Biochemist: The target is a putative 2'-deoxynucleoside 5'-phosphate N-hydrolase 1 from Chromadorea.

Target sequence: VFILLLGMRIYFCGSIRAGRSDANLYKEIIAKLSGYGEVLTEHIGLDEPWNAPHLCAFASGQGSIDKDKCIFETDMNWLHSSNVVVAECTVPSLGVGFELGVAWKLDLPTLVLYRPADAHVSGLSALIRGAPSKKWHIVDYKGINDLDEYFTSFFTQYAPKK

Starting nanobody, numbered sequentially along the chain: EVQLVESGGGLVQPGGSLRLSCAASGFEGNVIFMGWFRQAPGQEREFVALIFFTFGSTDYEDSAKGRFTISRDNAKNTVYLQMNSLKPEDTGVYFCAAHAREAGSGGLANYWGQGTQVTVSS

The predicted pose of the binder on its target:
């Protein structure tokens, strides 16, 4: 009965420089999100050998392609084609911040996940936590087991009406 | 089914111009970019130019810069390569290529046309 959610495109972003424990957490988050739709992720889709090397090999086999431009265009294409955004913001990332700024401008439903106990002392940026929109949802959580009810609530609210 | 159909190739004298066209159809997912690659006899296929679909940014291999212009007509779903100041070294089969998201997955795939011959000779 989860088939009703298979049409959703979910842009997931998080810091690619997160430590080993956050890397495992991101994999678990992506696994849970996959139950709600197709997960588009800047890290997994670009850095995995089967996805990221394909883009680089195809476009940059001659050594003349601007790799940063390719990454930017690919990520922005995915973000613009997404129905919702989910971001894990505990480890600071300029890239995630940029993507969230674009998501806000595009008026995309956005779920920001943050772990205060594990976070840098500076906390979550006020530009993220304080963004004005009824589609902008900040969740402070402790671990992966806390997320199921937040995901259920978020995706029920924004599931495609067809 | 995805199809890329090239046209506009031919025989031209050095210094001449050609305009290649690539008509695209059958894409179910978003196209990231389309572009042109060329292959001379006995050589590997080489990047020539590409255009990104989201913001229209372009990129060119070094010898094409200043001479070739890639452009896109969304109304006709067609990508063009305007080639000016052609040299014998530009001779080869020019392939249209597309890099696009596959329907029903997050994966990316490459698509190729059949190629169009460009010959630059006195």
């Amino acid at each position: 009965v989860f088939i009703l959610l298979l049409g959703m495109r979910i842009y997931f972003c998080g810091s690619i420089r997160a430590g080993r424990s956050d890397a495992n957490l991101y994999k678990e988050i992506i696994a849970k999100l996959s139950g709600y739709g197709e997960v588009l992720t800047e890290h997994i889709g670009l850095d995995e050998p089967w996805n990221a090397p394909h883009l680089c090999a195809f476009a940059s086999g001659q050594g003349s392609i601007d790799k940063d431009k390719c990454i930017f265009e690919t990520d922005m294409n995915w973000l613009h084609s997404s129905n919702v955004v989910v971001a894990e913001c505990t480890v600071p990332s300029l890239g995630v911040g940029f993507e969230l700024g674009v998501a806000w401008k595009l008026d995309l439903p956005t779920l920001v996940l943050y772990r205060p106990a594990d976070a840098h002392v500076s906390g979550l940026s006020a530009l993220i936590r304080g963004a004005p929109s009824k589609k902008w949802h900040i969740v402070d959580y402790k671990g992966i087991n806390d997320l199921d009810e937040y995901f259920t609530s978020f995706f029920t609210q924004y599931a495609p009406k067809k | 089914e995805v199809q890329l159909v090239e046209s506009g190739g031919g025989l031209v004298q050095p210094g001449g111009s050609l305009r290649l066209s690539c008509a695209a159809s059958g894409f179910e997912g978003n196209v990231i970019f389309m572009g042109w690659f060329r292959q001379a006899p006995g050589q590997e296929r080489e990047f020539v130019a590409l255009i990104f679909f989201t913001f229209g940014s372009t990129d060119y291999e070094d010898s094409a810069k200043g001479r070739f212009t890639i452009s896109r007509d969304n109304a006709k779903n067609t990508v063009y390569l305007q080639m000016n100041s052609l040299k014998p070294e530009d001779t080869g089969v020019y392939f249209c290529a597309a890099h696009a998201r596959e329907a029903g997955s997050g994966g990316l795939a490459n698509y190729w046309g059949q190629g169009t011959q460009v010959t630059v000779s006195s």

Structural biologist: Each change in binding reflects how a variant's predicted interface is rated, so structures and outcomes alike are computed, not measured.

Biochemist: The first step is A97Y, in the binder's CDR3. What happens?

Structural biologist: Computed binding goes down. Neither the starting design nor the variant can be placed reliably on the target, so contacts cannot explain why the large ring does worse than alanine. The starting design remains the template, the best so far, on which the next swap is made.

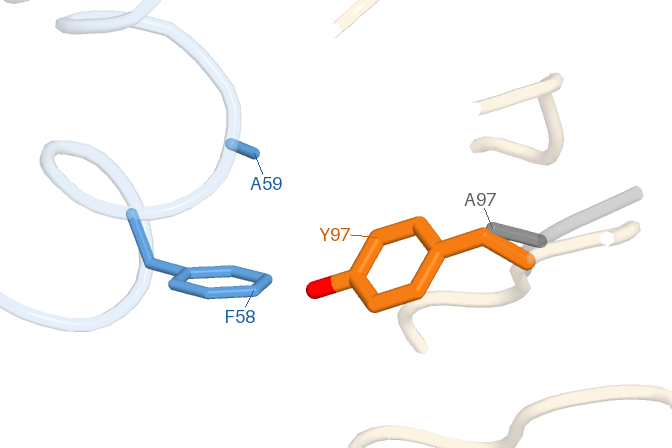
The binder's A97Y swap, with the old side chain in gray, the new one in orange, and target residues F58 and A59 in blue. These views use one predicted model apiece and draw its polar contacts as dashes; the text follows the consensus of the predictions, so the two can differ.

Biochemist: What about R101N, in the same loop?

Structural biologist: Computed binding goes up. With arginine there is no dependable placement, whereas now the binder settles into one, with N101 hydrogen bonding to the target's W78. A short, neutral amide may fit this spot better than a long, charged side chain. R101N joins the template.

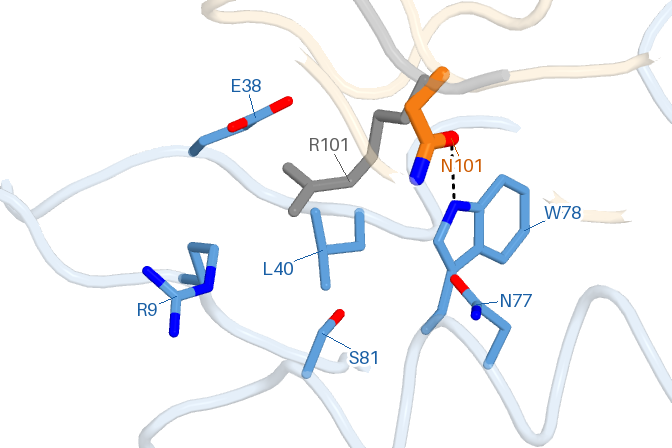
R101N on the binder, with target residues R9, E38, L40, N77, W78 and S81.

Biochemist: And if that asparagine becomes proline, N101P?

Structural biologist: That lowers computed binding. The hydrogen bond to the target's W78 is no longer seen, and the binder's placement turns uncertain. Proline has no polar side chain and restricts the backbone, either of which could matter. N101 stays.

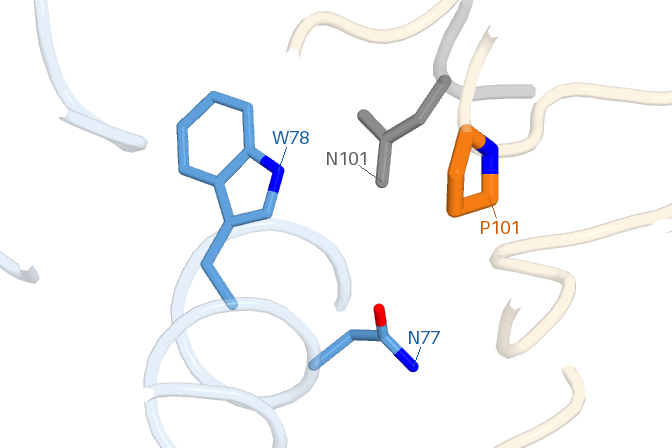
N101P on the binder, with target residues N77 and W78.

Biochemist: How does F52P, in CDR2, fare?

Structural biologist: Computed binding drops sharply. The binder's F52 rests against K69, C70 and E73 on a target helix, while the proline variant has no clear docking position. It probably loses the broad surface that covers the helix, and may also distort CDR2.

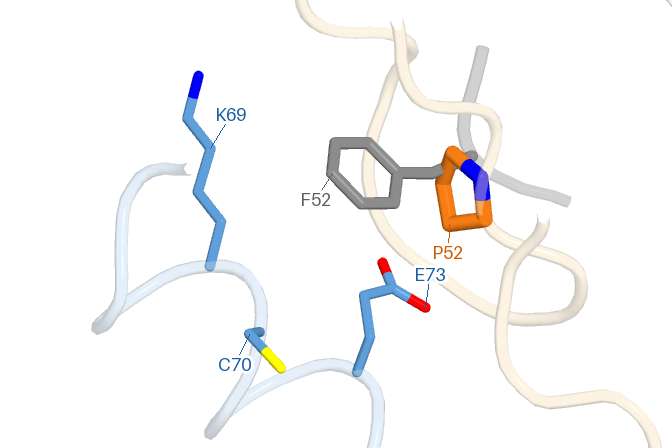
F52P on the binder, with target residues K69, C70 and E73.

Biochemist: Back in CDR3, what does G104Y do?

Structural biologist: Computed binding is essentially unchanged. The glycine has no consistent contact in this template, and the tyrosine only grazes the target's E38. The ring seems to find little to lie against, so the template keeps glycine.

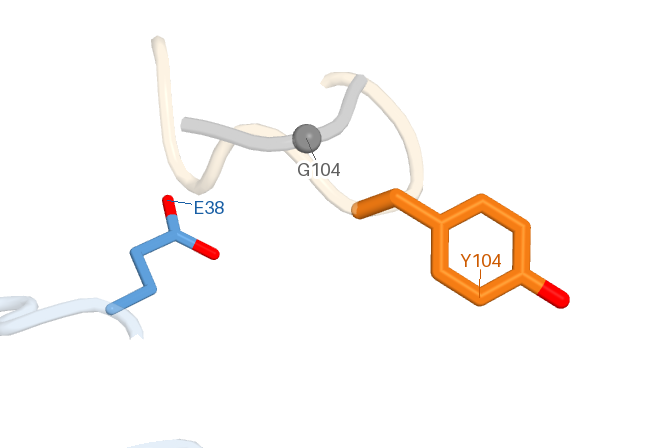
G104Y on the binder, with target residue E38.

Biochemist: The next step is F55L, in CDR2. What is the result?

Structural biologist: It brings computed binding down. The binder's F55 lies against the target's F72, M76 and H80, and with leucine the complex is poorly defined. Leucine is still hydrophobic, which suggests that this patch of rings and methionine prefers the reach and flat face of phenylalanine.

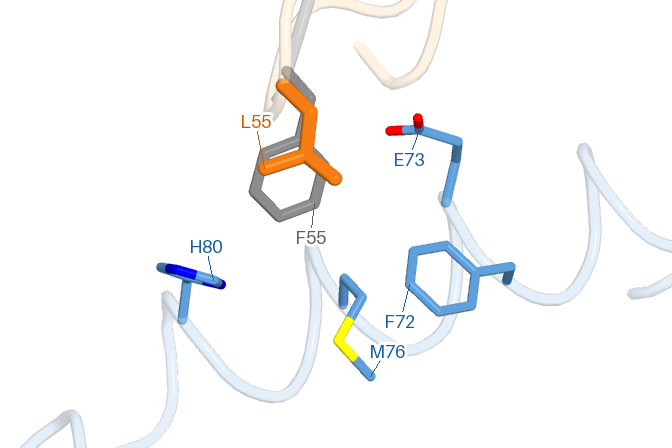
F55L on the binder, with target residues F72, E73, M76 and H80.

Biochemist: And D59I, further along CDR2?

Structural biologist: Computed binding falls a long way. The binder's D59 hydrogen bonds to the backbone of the target's D66, in a loop, and the isoleucine variant cannot be placed with confidence. A branched hydrocarbon cannot make that bond and may sit badly beside polar backbone.

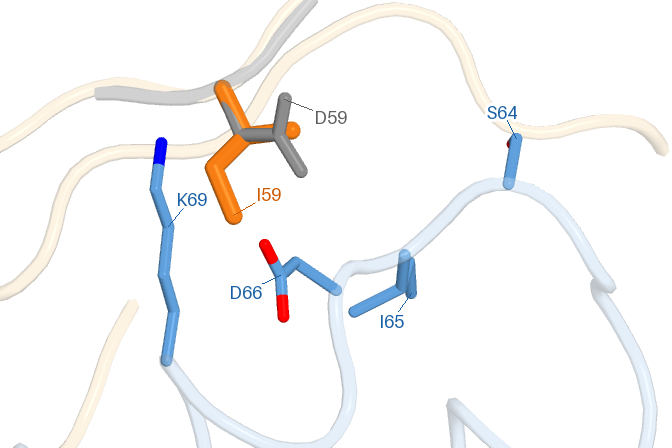
The binder's D59I variant laid onto the earlier design's pose, with target residues S64, I65, D66 and K69.

Biochemist: Turning to CDR1, what comes of F33G?

Structural biologist: Computed binding declines. The binder's F33 contacts the target's C56 and F58, and without it no reliable arrangement emerges. Glycine removes the whole side chain and loosens the backbone, so lost hydrophobic packing is a likely cause.

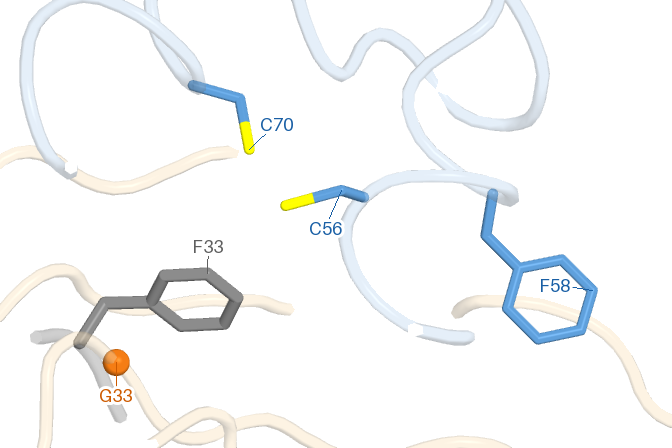
F33G on the binder, with target residues C56, F58 and C70.

Biochemist: What about leucine there, F33L?

Structural biologist: Again computed binding goes down. The ring's contacts with the target's C56 and F58 give way to an uncertain placement. Hydrophobic character alone appears insufficient, and F33 stays.

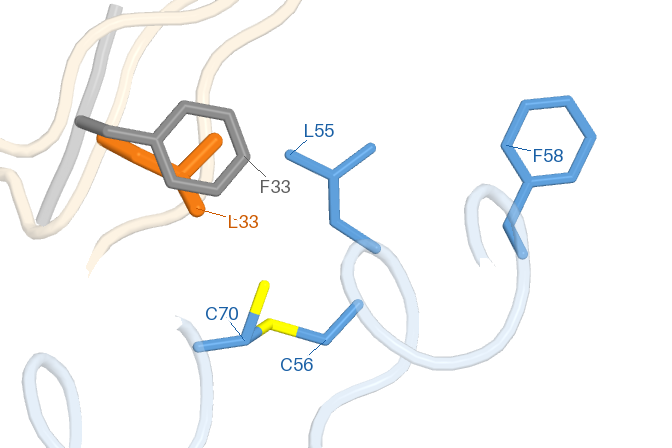
F33L on the binder, with target residues L55, C56, F58 and C70.

Biochemist: How does N110I, in CDR3, compare with the template?

Structural biologist: Its computed binding is lower. The binder's N110 sits against the target's F58, but the isoleucine variant has no well-defined position. A hydrophobic residue might seem a natural neighbour for that ring, so the contacts don't explain this result.

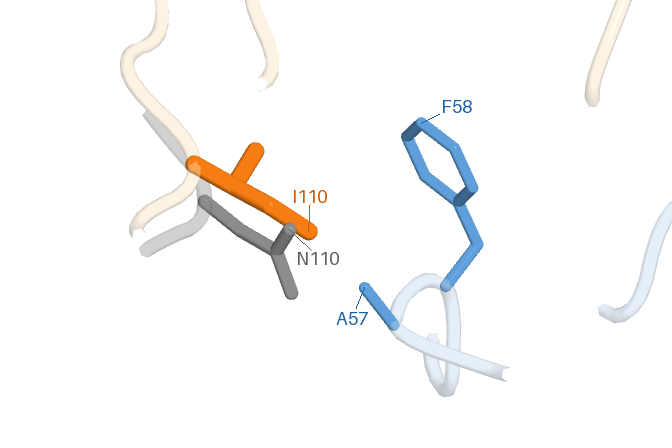
N110I on the binder, with target residues A57 and F58.

Biochemist: And I32F, in CDR1?

Structural biologist: There is a large fall in computed binding. The binder's I32 leans on N77 of the target helix, and with phenylalanine the docking becomes unreliable. The longer, rigid ring may not fit the space beside the helix.

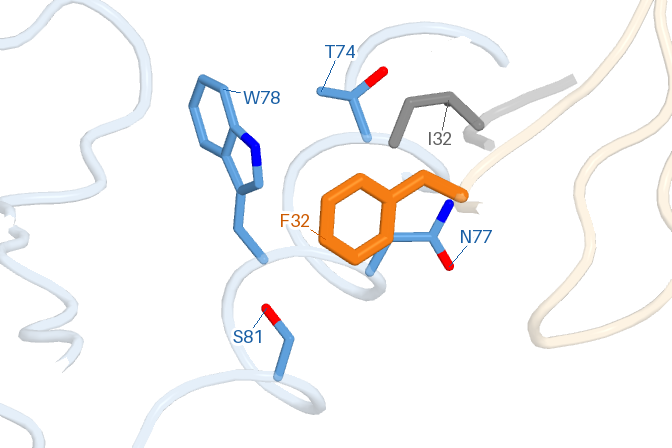
I32F on the binder, with target residues T74, N77, W78 and S81.

Biochemist: What happens with H99L, in CDR3?

Structural biologist: Computed binding rises sharply. The histidine lies against the target's F58, whereas the leucine only brushes the target's H54 and L55. The binder's D59 also loses its bond to the target's D66 backbone, so that bond is apparently dispensable here. A nonpolar side chain may suit this largely hydrophobic area, but the contacts don't account for so large a gain. The template now carries H99L and R101N.

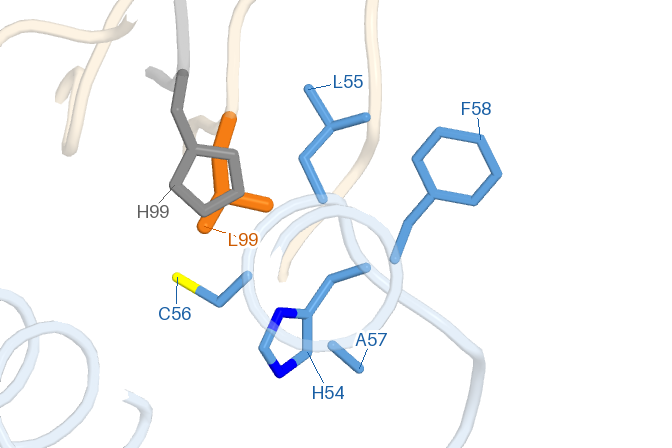
H99L on the binder, with target residues H54, L55, C56, A57 and F58.

Biochemist: On that template, what does F52Y do in CDR2?

Structural biologist: It raises computed binding. Tyrosine keeps the ring's packing against the target's K69, C70 and E73 and adds a hydrogen bond to the backbone of C70. The likely advantage is a hydroxyl that finds a partner while the ring stays in place.

Elsewhere, the binder's F47 meets the target's S64, its D59 regains the bond to the target's D66 backbone, and its N101 bonds to the target's R9. In exchange, the binder's N30 loses hydrogen bonds to the target's N77 and S81, and its T54 stops packing against that same N77. The gain may therefore reflect a wider adjustment. F52Y is carried forward.

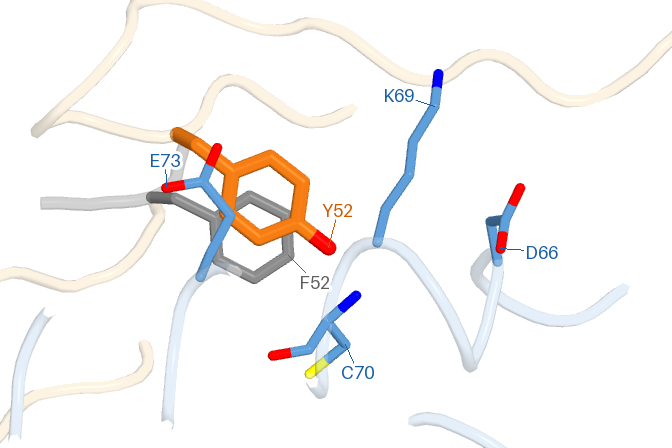
F52Y on the binder, with target residues D66, K69, C70 and E73.

Biochemist: Returning to CDR1, how does F33H fare?

Structural biologist: Computed binding goes down steeply. Phenylalanine sits against the target's F58, while histidine only skims the target's C70. The binder's N30 recovers its bonds to the target's N77 and S81, and its F55 reaches the target's H80. But the binder's L50 leaves the target's I65, and its Y52 and N101 lose their bonds to the target's C70 and N77, respectively. A smaller, polar ring seems a poor partner for F58, with effects that spread across the interface.

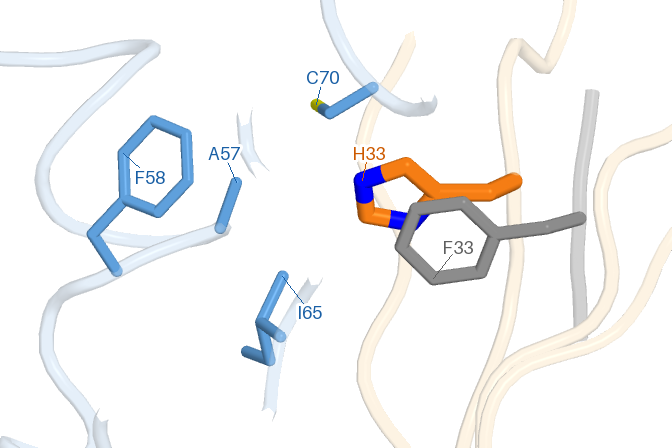
F33H on the binder, with target residues A57, F58, I65 and C70.

Biochemist: And methionine at that position, F33M?

Structural biologist: This also cuts computed binding heavily. Methionine keeps the contact with the target's F58 and adds C70, and the binder's F37, L50 and F55 gain packing with the target's I65, F58 and H80, respectively. However, the binder's Y52 loses its bond to the target's C70 backbone, and its N101 loses those to the target's R9 and N77. Taken with glycine, leucine and histidine, this suggests that a large, flat, nonpolar ring holds the surrounding contacts in register. The template keeps F33.

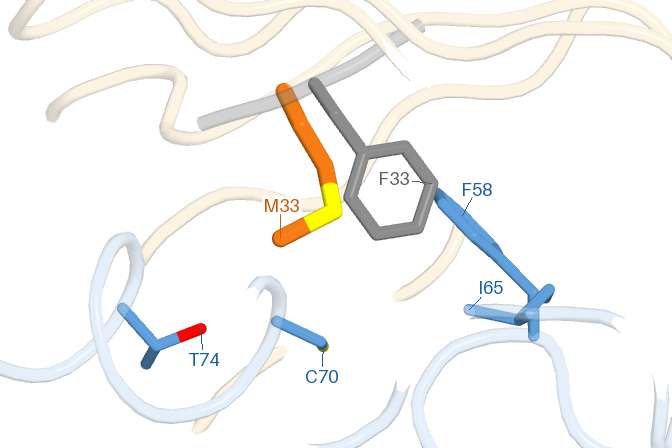
F33M on the binder, with target residues F58, I65, C70 and T74.

Biochemist: What about S105T, in CDR3?

Structural biologist: Computed binding stays about level. Serine and threonine both hydrogen bond to the target's E38 through their backbone, which may be why an extra methyl matters little. The binder's G107 loses its own backbone bond to E38 at no evident cost. The template keeps serine.

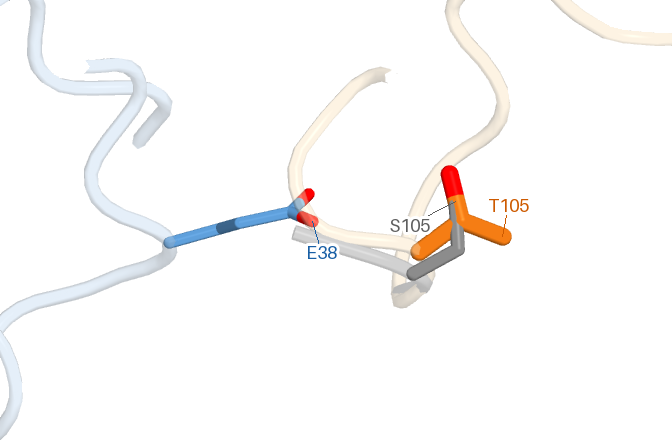
S105T on the binder, with target residue E38.

Biochemist: Which design comes out best overall?

Structural biologist: The one with F52Y, H99L and R101N. Its computed binding is far above that of the start, and its interface is predicted with confidence.

Final sequence: EVQLVESGGGLVQPGGSLRLSCAASGFEGNVIFMGWFRQAPGQEREFVALIYFTFGSTDYEDSAKGRFTISRDNAKNTVYLQMNSLKPEDTGVYFCAALANEAGSGGLANYWGQGTQVTVSS

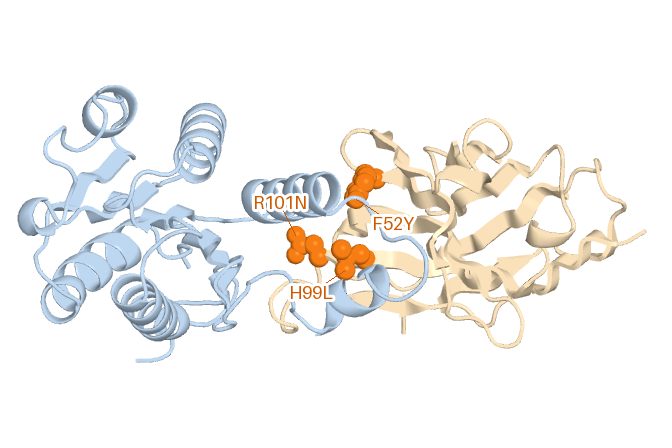
The whole final complex, with the target in pale blue, the binder in pale orange and the side chains that differ from the start as orange spheres.

Biochemist: So what does this target want from a binder?

Structural biologist: The predictions favor aromatic rings and well-placed polar groups along the target helix from K69 to S81. On the binder, that means tyrosine at 52, packing and bonding to the helix backbone, phenylalanine at 55 against the target's F72 and M76, and isoleucine at 32. Asparagine suits binder position 101, where it ends up resting on the target's W78 and bonding to R9, N77 and S81.

Around the target's F58, they favor a mostly nonpolar cluster, with the binder's F33 and L99 both contacting that ring in the final complex, alongside its N110 and framework residues F37 and W112. Polar contacts complete the site: the binder's D59 meets the target's D66 backbone, and the binder's backbone from G104 to G107 bonds to the target's E38, though larger side chains at 104 or 105 bring no gain.

On the binder, the predictions argue against proline at 52 or 101, bulky rings at 32 or 97, isoleucine at 59 or 110, leucine at 55, and trading F33 for a smaller, more flexible or more polar side chain.